# Mutations in a minibinder against the carrier domain of nonribosomal peptide synthetase 4

The target was the carrier domain of nonribosomal peptide synthetase 4 from *Gibberella zeae*.

Target sequence: TDTTFVGQLLRKIWASVLRIPDESKLSGRSFISLGGDSIMAMQVMSRCRDHSIQLTMRDIMSGKSISDLVTLIEKEG

Starting binder sequence: MSRAVREIIEELRRLFRRQGERAAEEVLRELGNGFARGDEDEIFEALNKLAPVWDAMQTTDPEVIAEFARLMRRLQRFL

Predicted complex (target, then binder):
């Protein structure tokens, strides 16, 4: 599992779900701070599963940035 | 469990039933139990199970999507 791949994938998924086409605006921000809510979090969780990436609702809604989530995923968290 | 939470979960049950999705019944029961006990872990565990059920429905009806979003936003306020 390539950390660069996972990070790139999460940025694409978040951009799509949040409808923020400029991926540079995601850096360092949490899903919630970018305007995400629980239904959007469900969409993220589902799309991640399509790529064999497991994130929970708590992970996504917690205030973690994409880089924090990549670290969490790499720990099999 | 507050009356508002009970109402929201009942509305969710009716929504999934109208869409022909029976897999949600057990998950929504678990969600209600989590709220009744104030058990945050049980609540999030149920939400983790609900997400794939909703996604698997592949709903495109904007009225159904709006109803689900409204109910989930109301429920979120009790987390």
């Amino acid at each position: 599992t390539d950390t660069t791949f996972v990070g790139q994938l999460l940025r694409k998924i978040w951009a799509s779900v949040l409808r923020i086409p400029d991926e540079s605006k995601l850096s360092g921000r949490s899903f919630i701070s970018l305007g995400g809510d629980s239904i959007m979090a469900m969409q993220v969780m589902s799309r991640c599963r399509d790529h064999s990436i497991q994130l929970t609702m708590r992970d996504i809604m917690s205030g973690k940035s994409i880089s924090d989530l990549v670290t969490l995923i790499e720990k099999e968290g | 469990m507050s009356r508002a939470v009970r109402e929201i979960i009942e509305e969710l049950r009716r929504l999934f039933r109208r869409q022909g999705e029976r897999a949600a019944e057990e998950v929504l029961r678990e969600l209600g139990n989590g709220f009744a006990r104030g058990d945050e872990d049980e609540i999030f565990e149920a939400l983790n199970k609900l997400a794939p059920v909703w996604d698997a429905m592949q709903t495109t009806d904007p009225e159904v999507i709006a109803e689900f979003a409204r109910l989930m936003r109301r429920l979120q306020r009790f987390l």

All structures and binding changes described here were computed predictions, not measurements.

## Step 1: D55M

D55, in the binder's helix 3, formed a hydrogen bond with the target's S46. Of the starting design and the D55M variant, the variant was the better predicted binder, and it was carried forward.

M55 lay against the target's M42, Q43 and S46, while the binder's Q76 lost a hydrogen bond to the target's S38. The long, nonpolar side chain probably covered this partly hydrophobic surface better than a short, charged one.

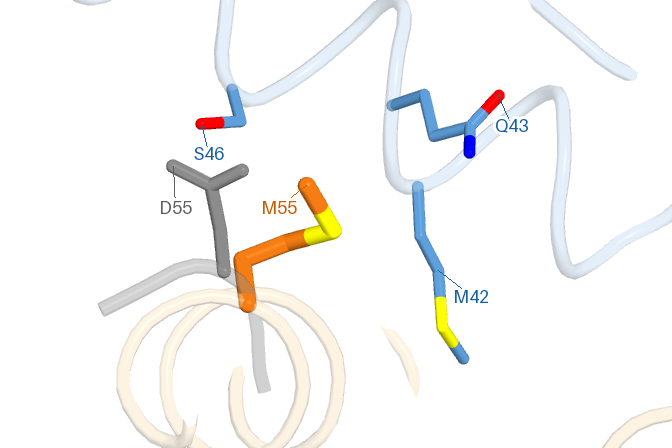
D55M beside target residues M42, Q43 and S46, with the old side chain in gray, the new one in orange and the target's residues in blue. Dashes in these pictures mark polar contacts in a single prediction; the text counts only contacts that most of the models share.

## Step 2: N48D

N48, in helix 3, contacted the target's M45, T56 and M57 and hydrogen-bonded to the M57 backbone. With N48D, the binder was predicted to bind more strongly, and the mutation was kept.

D48 made the same contacts, so these did not explain the gain. A carboxylate may have been a better hydrogen-bond acceptor in this particular setting.

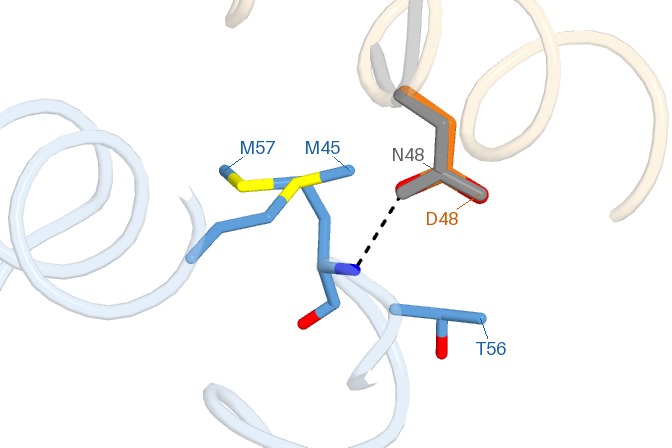
N48D with target residues M45, T56 and M57.

## Step 3: L50I

L50, in helix 3, only grazed the target's M42. L50I weakened predicted affinity and was dropped.

I50 made equally marginal contact. The cost may have arisen within the binder, since β-branched isoleucine suits a helix less well than leucine.

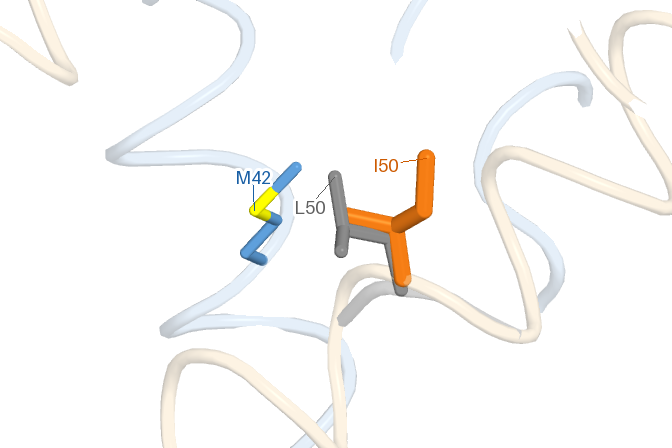
L50I beside the target's M42.

## Step 4: F68V

F68, in helix 4, rested against the target's I39 and M42. The F68V variant was predicted to bind better than the best design so far, and replaced it.

V68 had no consistent contact with the target, but the binder's R73 now reached the target's D37. Removing the bulky ring may have let helix 4 settle more favorably.

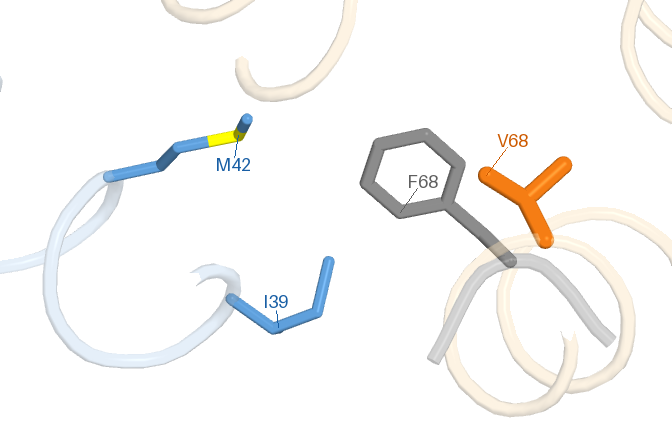
F68V with target residues I39 and M42.

## Step 5: P52E

P52, in helix 3, lay just within reach of the target's R49. With P52E, the binder was expected to bind less strongly, and the mutation was discarded.

E52 formed a salt bridge with R49, and the binder's A51 gained contact with the target's M45. However, the binder's F44, D48 and M55 lost contact with the target's M61, M45 and Q43, respectively. Proline may have shaped the helix in a way that mattered more than the added charge pair.

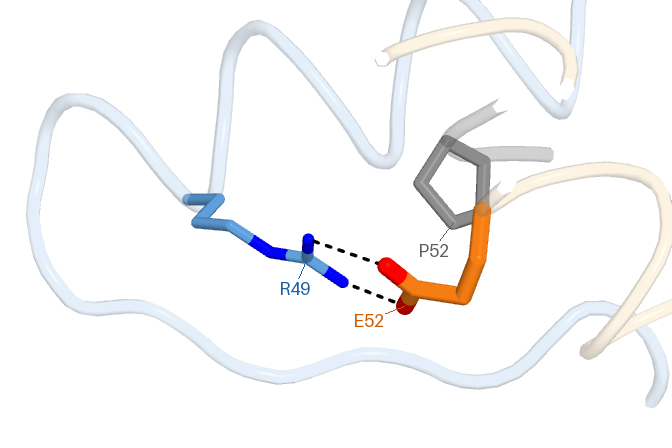
P52E beside the target's R49.

## Step 6: F44W and M72N

F44, in helix 3, contacted the target's M57, R58 and M61, and M72, in helix 4, contacted the target's I39. Together, F44W and M72N lowered predicted affinity, and the pair was not kept.

Both new residues retained the same partners. Polar asparagine may have suited I39 poorly, but this step could not separate the mutations.

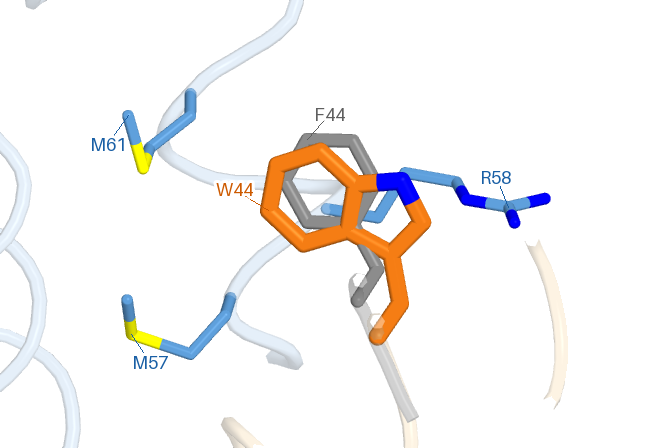
F44W with target residues M57, R58 and M61.

## Step 7: L47A and Q76N

L47, in helix 3, lay against the target's M57. Q76, in helix 4, touched the target's D37 and M61 and hydrogen-bonded to its S38 backbone. Of the best design so far and the L47A/Q76N variant, the former was by far the better predicted binder.

The variant could not be placed reliably on the target, so its contacts were unknown. Shortening both side chains may have removed hydrophobic and polar support at once, though neither mutation could be blamed individually.

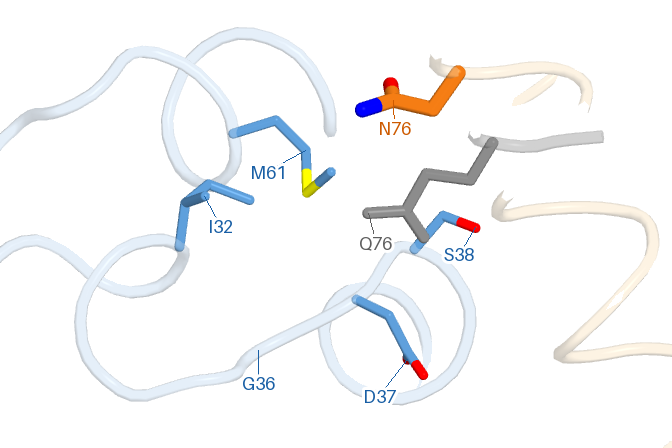
Q76N with target residues I32, G36, D37, S38 and M61.

## Step 8: M72N

M72 contacted the target's I39. Given M72N alone, the binder was predicted to bind less strongly, and the mutation was rejected.

N72 still touched I39 and added a hydrogen bond to the target's S38. That bond apparently did not compensate for replacing a nonpolar partner of isoleucine with a short amide. M72N could therefore have accounted for the loss in step 6.

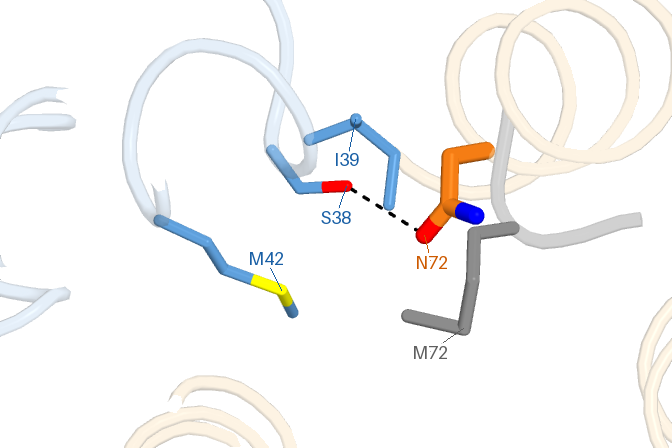
M72N with target residues S38, I39 and M42.

## Step 9: A69Q and Q76P

A69, in helix 4, brushed the target's I39, while Q76 contacted the target's D37, M61 and S38 backbone. A69Q with Q76P reduced predicted affinity, and neither was retained.

Q69 made fuller contact with I39, but P76 no longer engaged the target consistently. Proline could not supply glutamine's hydrogen bond and may have distorted the helix, although its effect was not isolated.

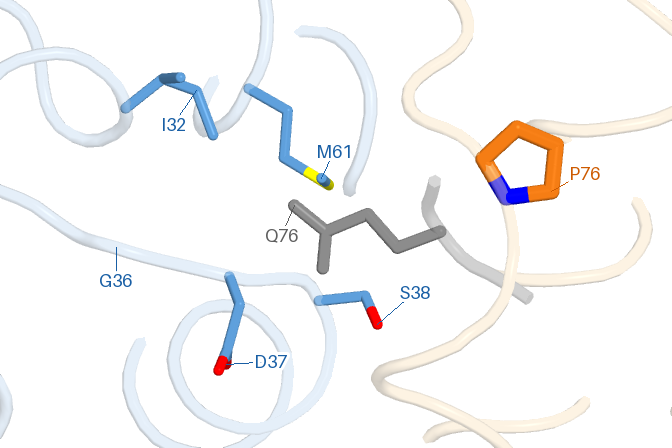
Q76P with target residues I32, G36, D37, S38 and M61.

## Step 10: F44W

F44 sat against the target's M57, R58 and M61. Between the best design so far and the F44W variant, neither was clearly the better predicted binder, so F44 stayed.

W44 touched the same residues. Either aromatic ring seemed able to cover the methionines and the arginine side chain, which further implicated M72N in step 6.

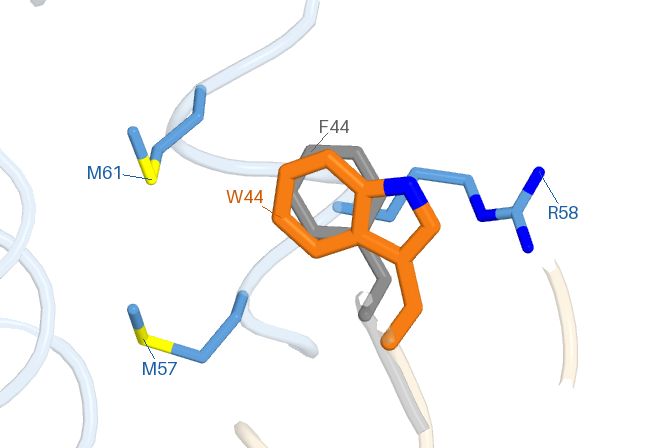
F44W with target residues M57, R58 and M61.

## Step 11: Q76W

Q76 contacted the target's D37 and M61 and hydrogen-bonded to its S38 backbone. With Q76W, the binder was expected to bind about as strongly as before, and the mutation was not adopted.

W76 kept only the M61 contact. The binder's V68 gained contact with the target's I39, while its R73 lost the target's D37. In this background, nonpolar contact may have offset the lost polar interactions.

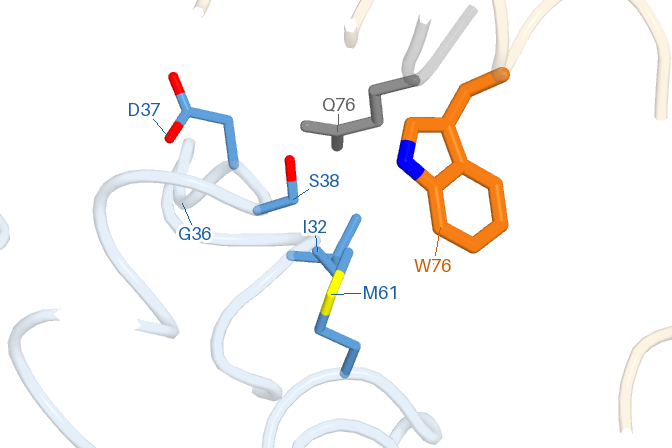
Q76W with target residues I32, G36, D37, S38 and M61.

## Step 12: R73Y

R73, in helix 4, lay against the target's D37. R73Y weakened predicted affinity and was set aside.

Y73 made only faint contact with D37. A neutral, rigid ring was probably a poorer match for the carboxylate than flexible, positively charged arginine.

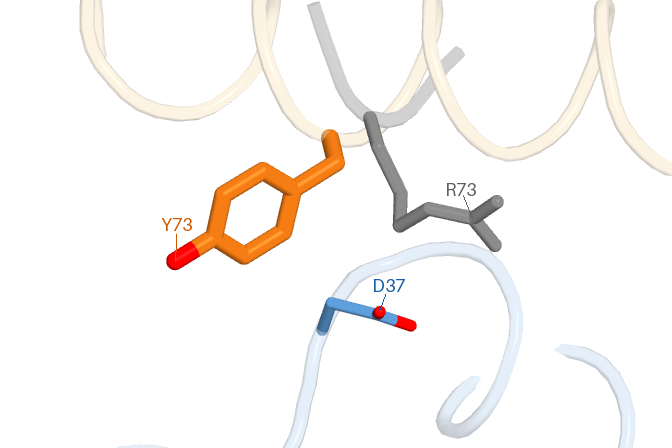
R73Y beside the target's D37.

## Step 13: P52A

P52 had only marginal contact with the target's R49. Compared with the P52A variant, the best design so far was a much better predicted binder and was retained.

A52 made no lasting contact with the target. As with P52E, the binder's A51 gained the target's M45, while its F44, D48 and M55 lost the target's M61, M45 and Q43. The same shift from such different replacements suggested that proline helped position helix 3.

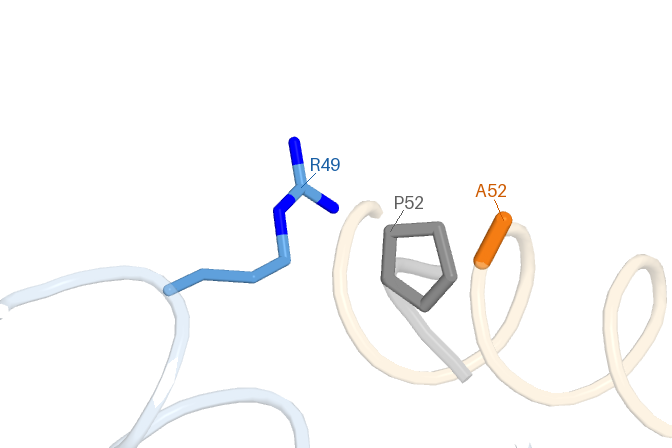
P52A beside the target's R49.

## Step 14: M55H and M72A

M55 covered the target's M42, Q43 and S46, and M72 met the target's I39. With M55H and M72A, the binder was predicted to bind far less strongly, and both were discarded.

H55 touched only S46, A72 still reached I39, and the binder's L47 gained contact with the target's M42. Losing both methionines probably thinned the nonpolar coverage, but their separate contributions were unresolved.

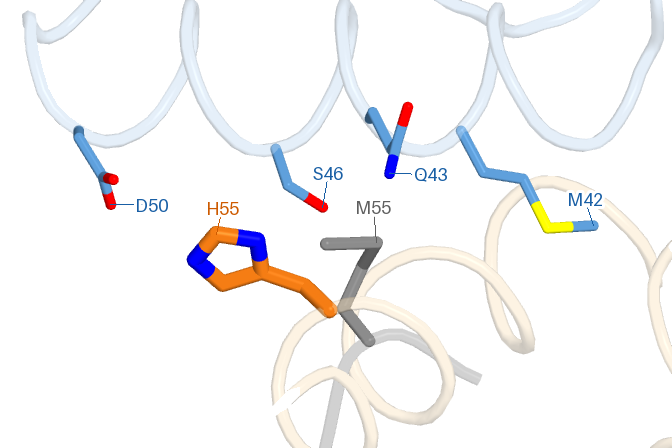
M55H with target residues M42, Q43, S46 and D50.

## Step 15: D41Q and A69W

D41, in helix 3, formed a salt bridge with the target's R58, and A69 grazed the target's I39. D41Q with A69W greatly weakened predicted affinity, and the pair was rejected.

No dependable binding arrangement emerged. The loss of charge opposite R58, crowding by tryptophan near I39, or both could have been responsible.

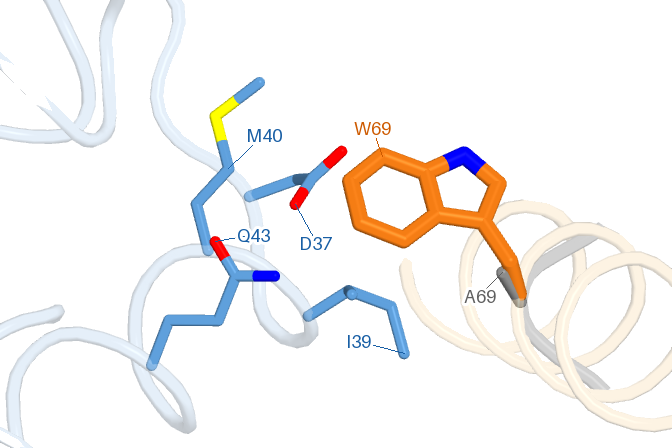
A69W with target residues D37, I39, M40 and Q43.

## Step 16: A51M

A51, in helix 3, contacted the target's M42. Neither the A51M variant nor the best design so far was clearly the better predicted binder, and A51 remained.

M51 reached the target's M45 and S46 as well as M42. The extra contact may have been offset by the cost of fitting and ordering a long side chain.

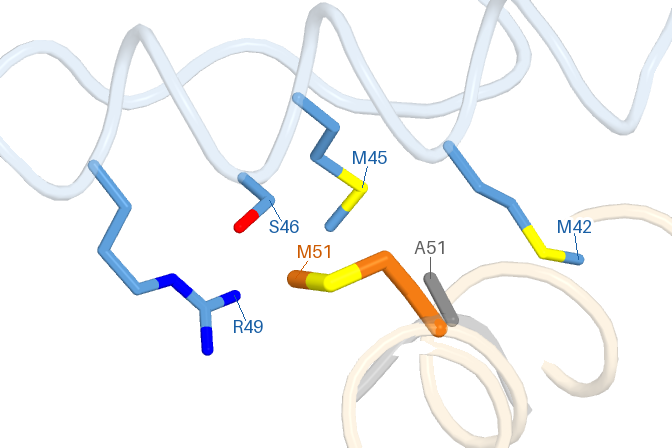
A51M with target residues M42, M45, S46 and R49.

## Step 17: E40D and F44W

E40, in helix 3, formed a salt bridge with the target's R58, and F44 contacted the target's M57, R58 and M61. With E40D and F44W, the binder was predicted to bind more strongly, and both were carried forward.

D40 only skimmed R58, and W44 kept the same partners, so the contacts offered no clear explanation. Because F44W alone had changed little, the gain probably required E40D, either by itself or in combination with tryptophan.

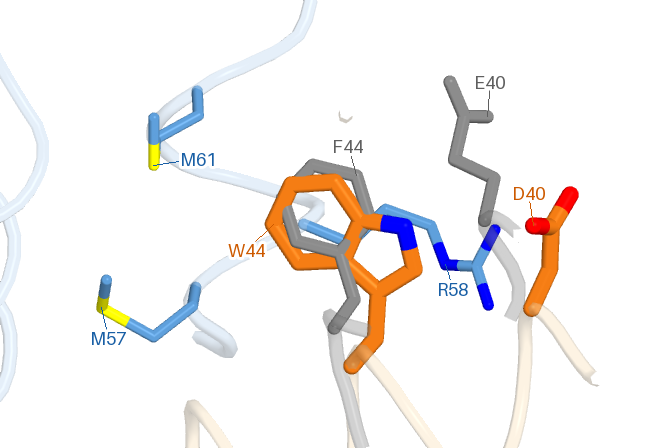
F44W and E40D with target residues M57, R58 and M61.

## Step 18: Q76W

In the design now carrying D40 and W44, Q76 still contacted the target's D37, M61 and S38 backbone. Here Q76W sharply reduced predicted affinity and was not kept.

W76 lay against S38 and M61 without the hydrogen bond, and the binder's A69 gained contact with the target's I39. The contrast with step 11 showed a dependence on background. With W44 also beside M61, there may have been too little room for another tryptophan.

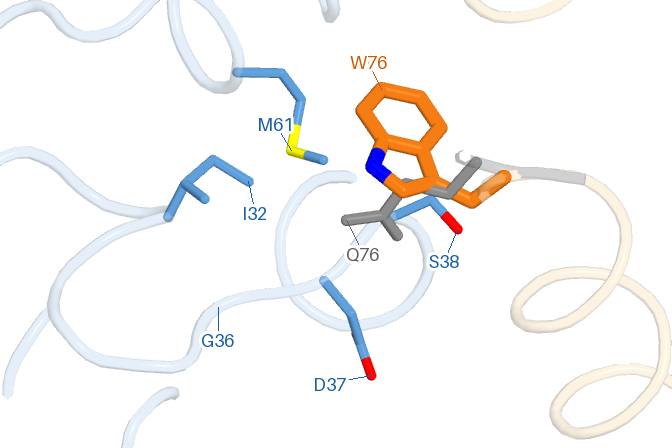
Q76W with target residues I32, G36, D37, S38 and M61.

## Step 19: D48N

D48 contacted the target's M45, T56 and M57 and hydrogen-bonded to the M57 backbone. Of the best design so far and the D48N variant, neither had a clear advantage in predicted binding, so D48 was retained.

N48 preserved all these interactions. The benefit of aspartate in step 2 thus appeared to depend on context, whereas the hydrogen bond was common to both residues.

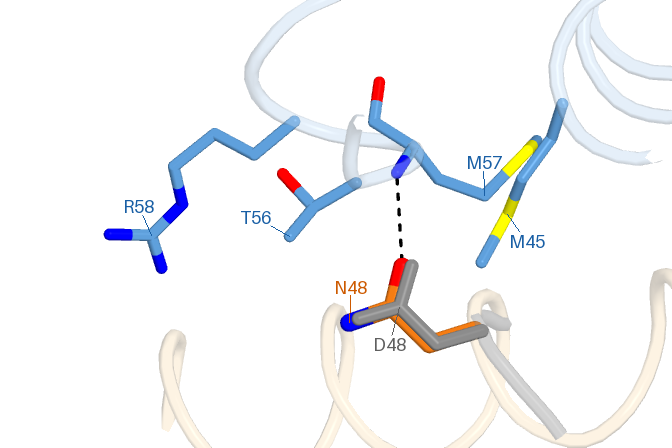
D48N with target residues M45, T56, M57 and R58.

## The final design

The best design overall came from step 17 and carried E40D, F44W, N48D, D55M and F68V. Its interface was modelled with confidence, and it was predicted to bind far better than the starting design.

Final binder sequence: MSRAVREIIEELRRLFRRQGERAAEEVLRELGNGFARGDDDEIWEALDKLAPVWMAMQTTDPEVIAEVARLMRRLQRFL

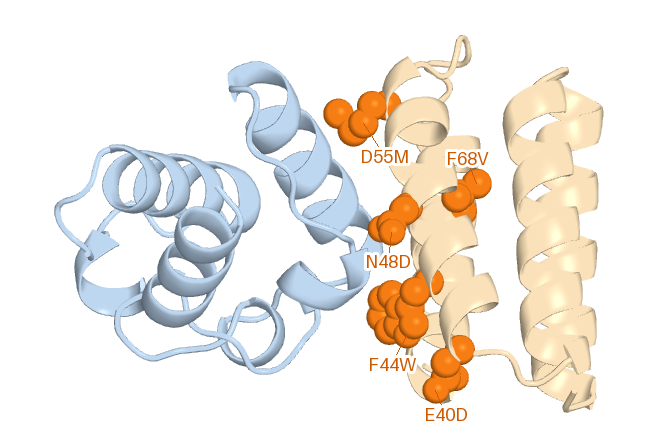
The final complex, with the target in pale blue, the binder in pale orange and the side chains that differ from the start as orange spheres.

## What the predictions favored against this target

The predictions favored nonpolar coverage of the target's methionine-rich surface by helices 3 and 4. An aromatic residue at binder position 44 covered the target's M57, R58 and M61, and the binder's L47 also met M57. The binder's L50, A51 and W54 surrounded the target's M42, while its W54 and M72 met the target's I39. Methionine was preferred to aspartate at position 55, opposite the target's Q43 and S46.

Polar contacts complemented this surface. In the final model, the binder's D41 and R73 formed salt bridges with the target's R58 and D37, respectively. Aspartate or asparagine at position 48 hydrogen-bonded to the target's M57 backbone, and glutamine at 76 to its S38 backbone. With little direct contact, proline at 52, valine at 68 and aspartate at 40 (alongside W44) were also favored.

The predictions argued against replacing P52, and against isoleucine at 50, asparagine at 72, tyrosine at 73 and tryptophan at 76 once D40 and W44 were present. Changes to D41, L47 and A69 fared poorly, but only paired mutations were tested. An added salt bridge, hydrogen bond or wider contact did not by itself ensure better predicted binding.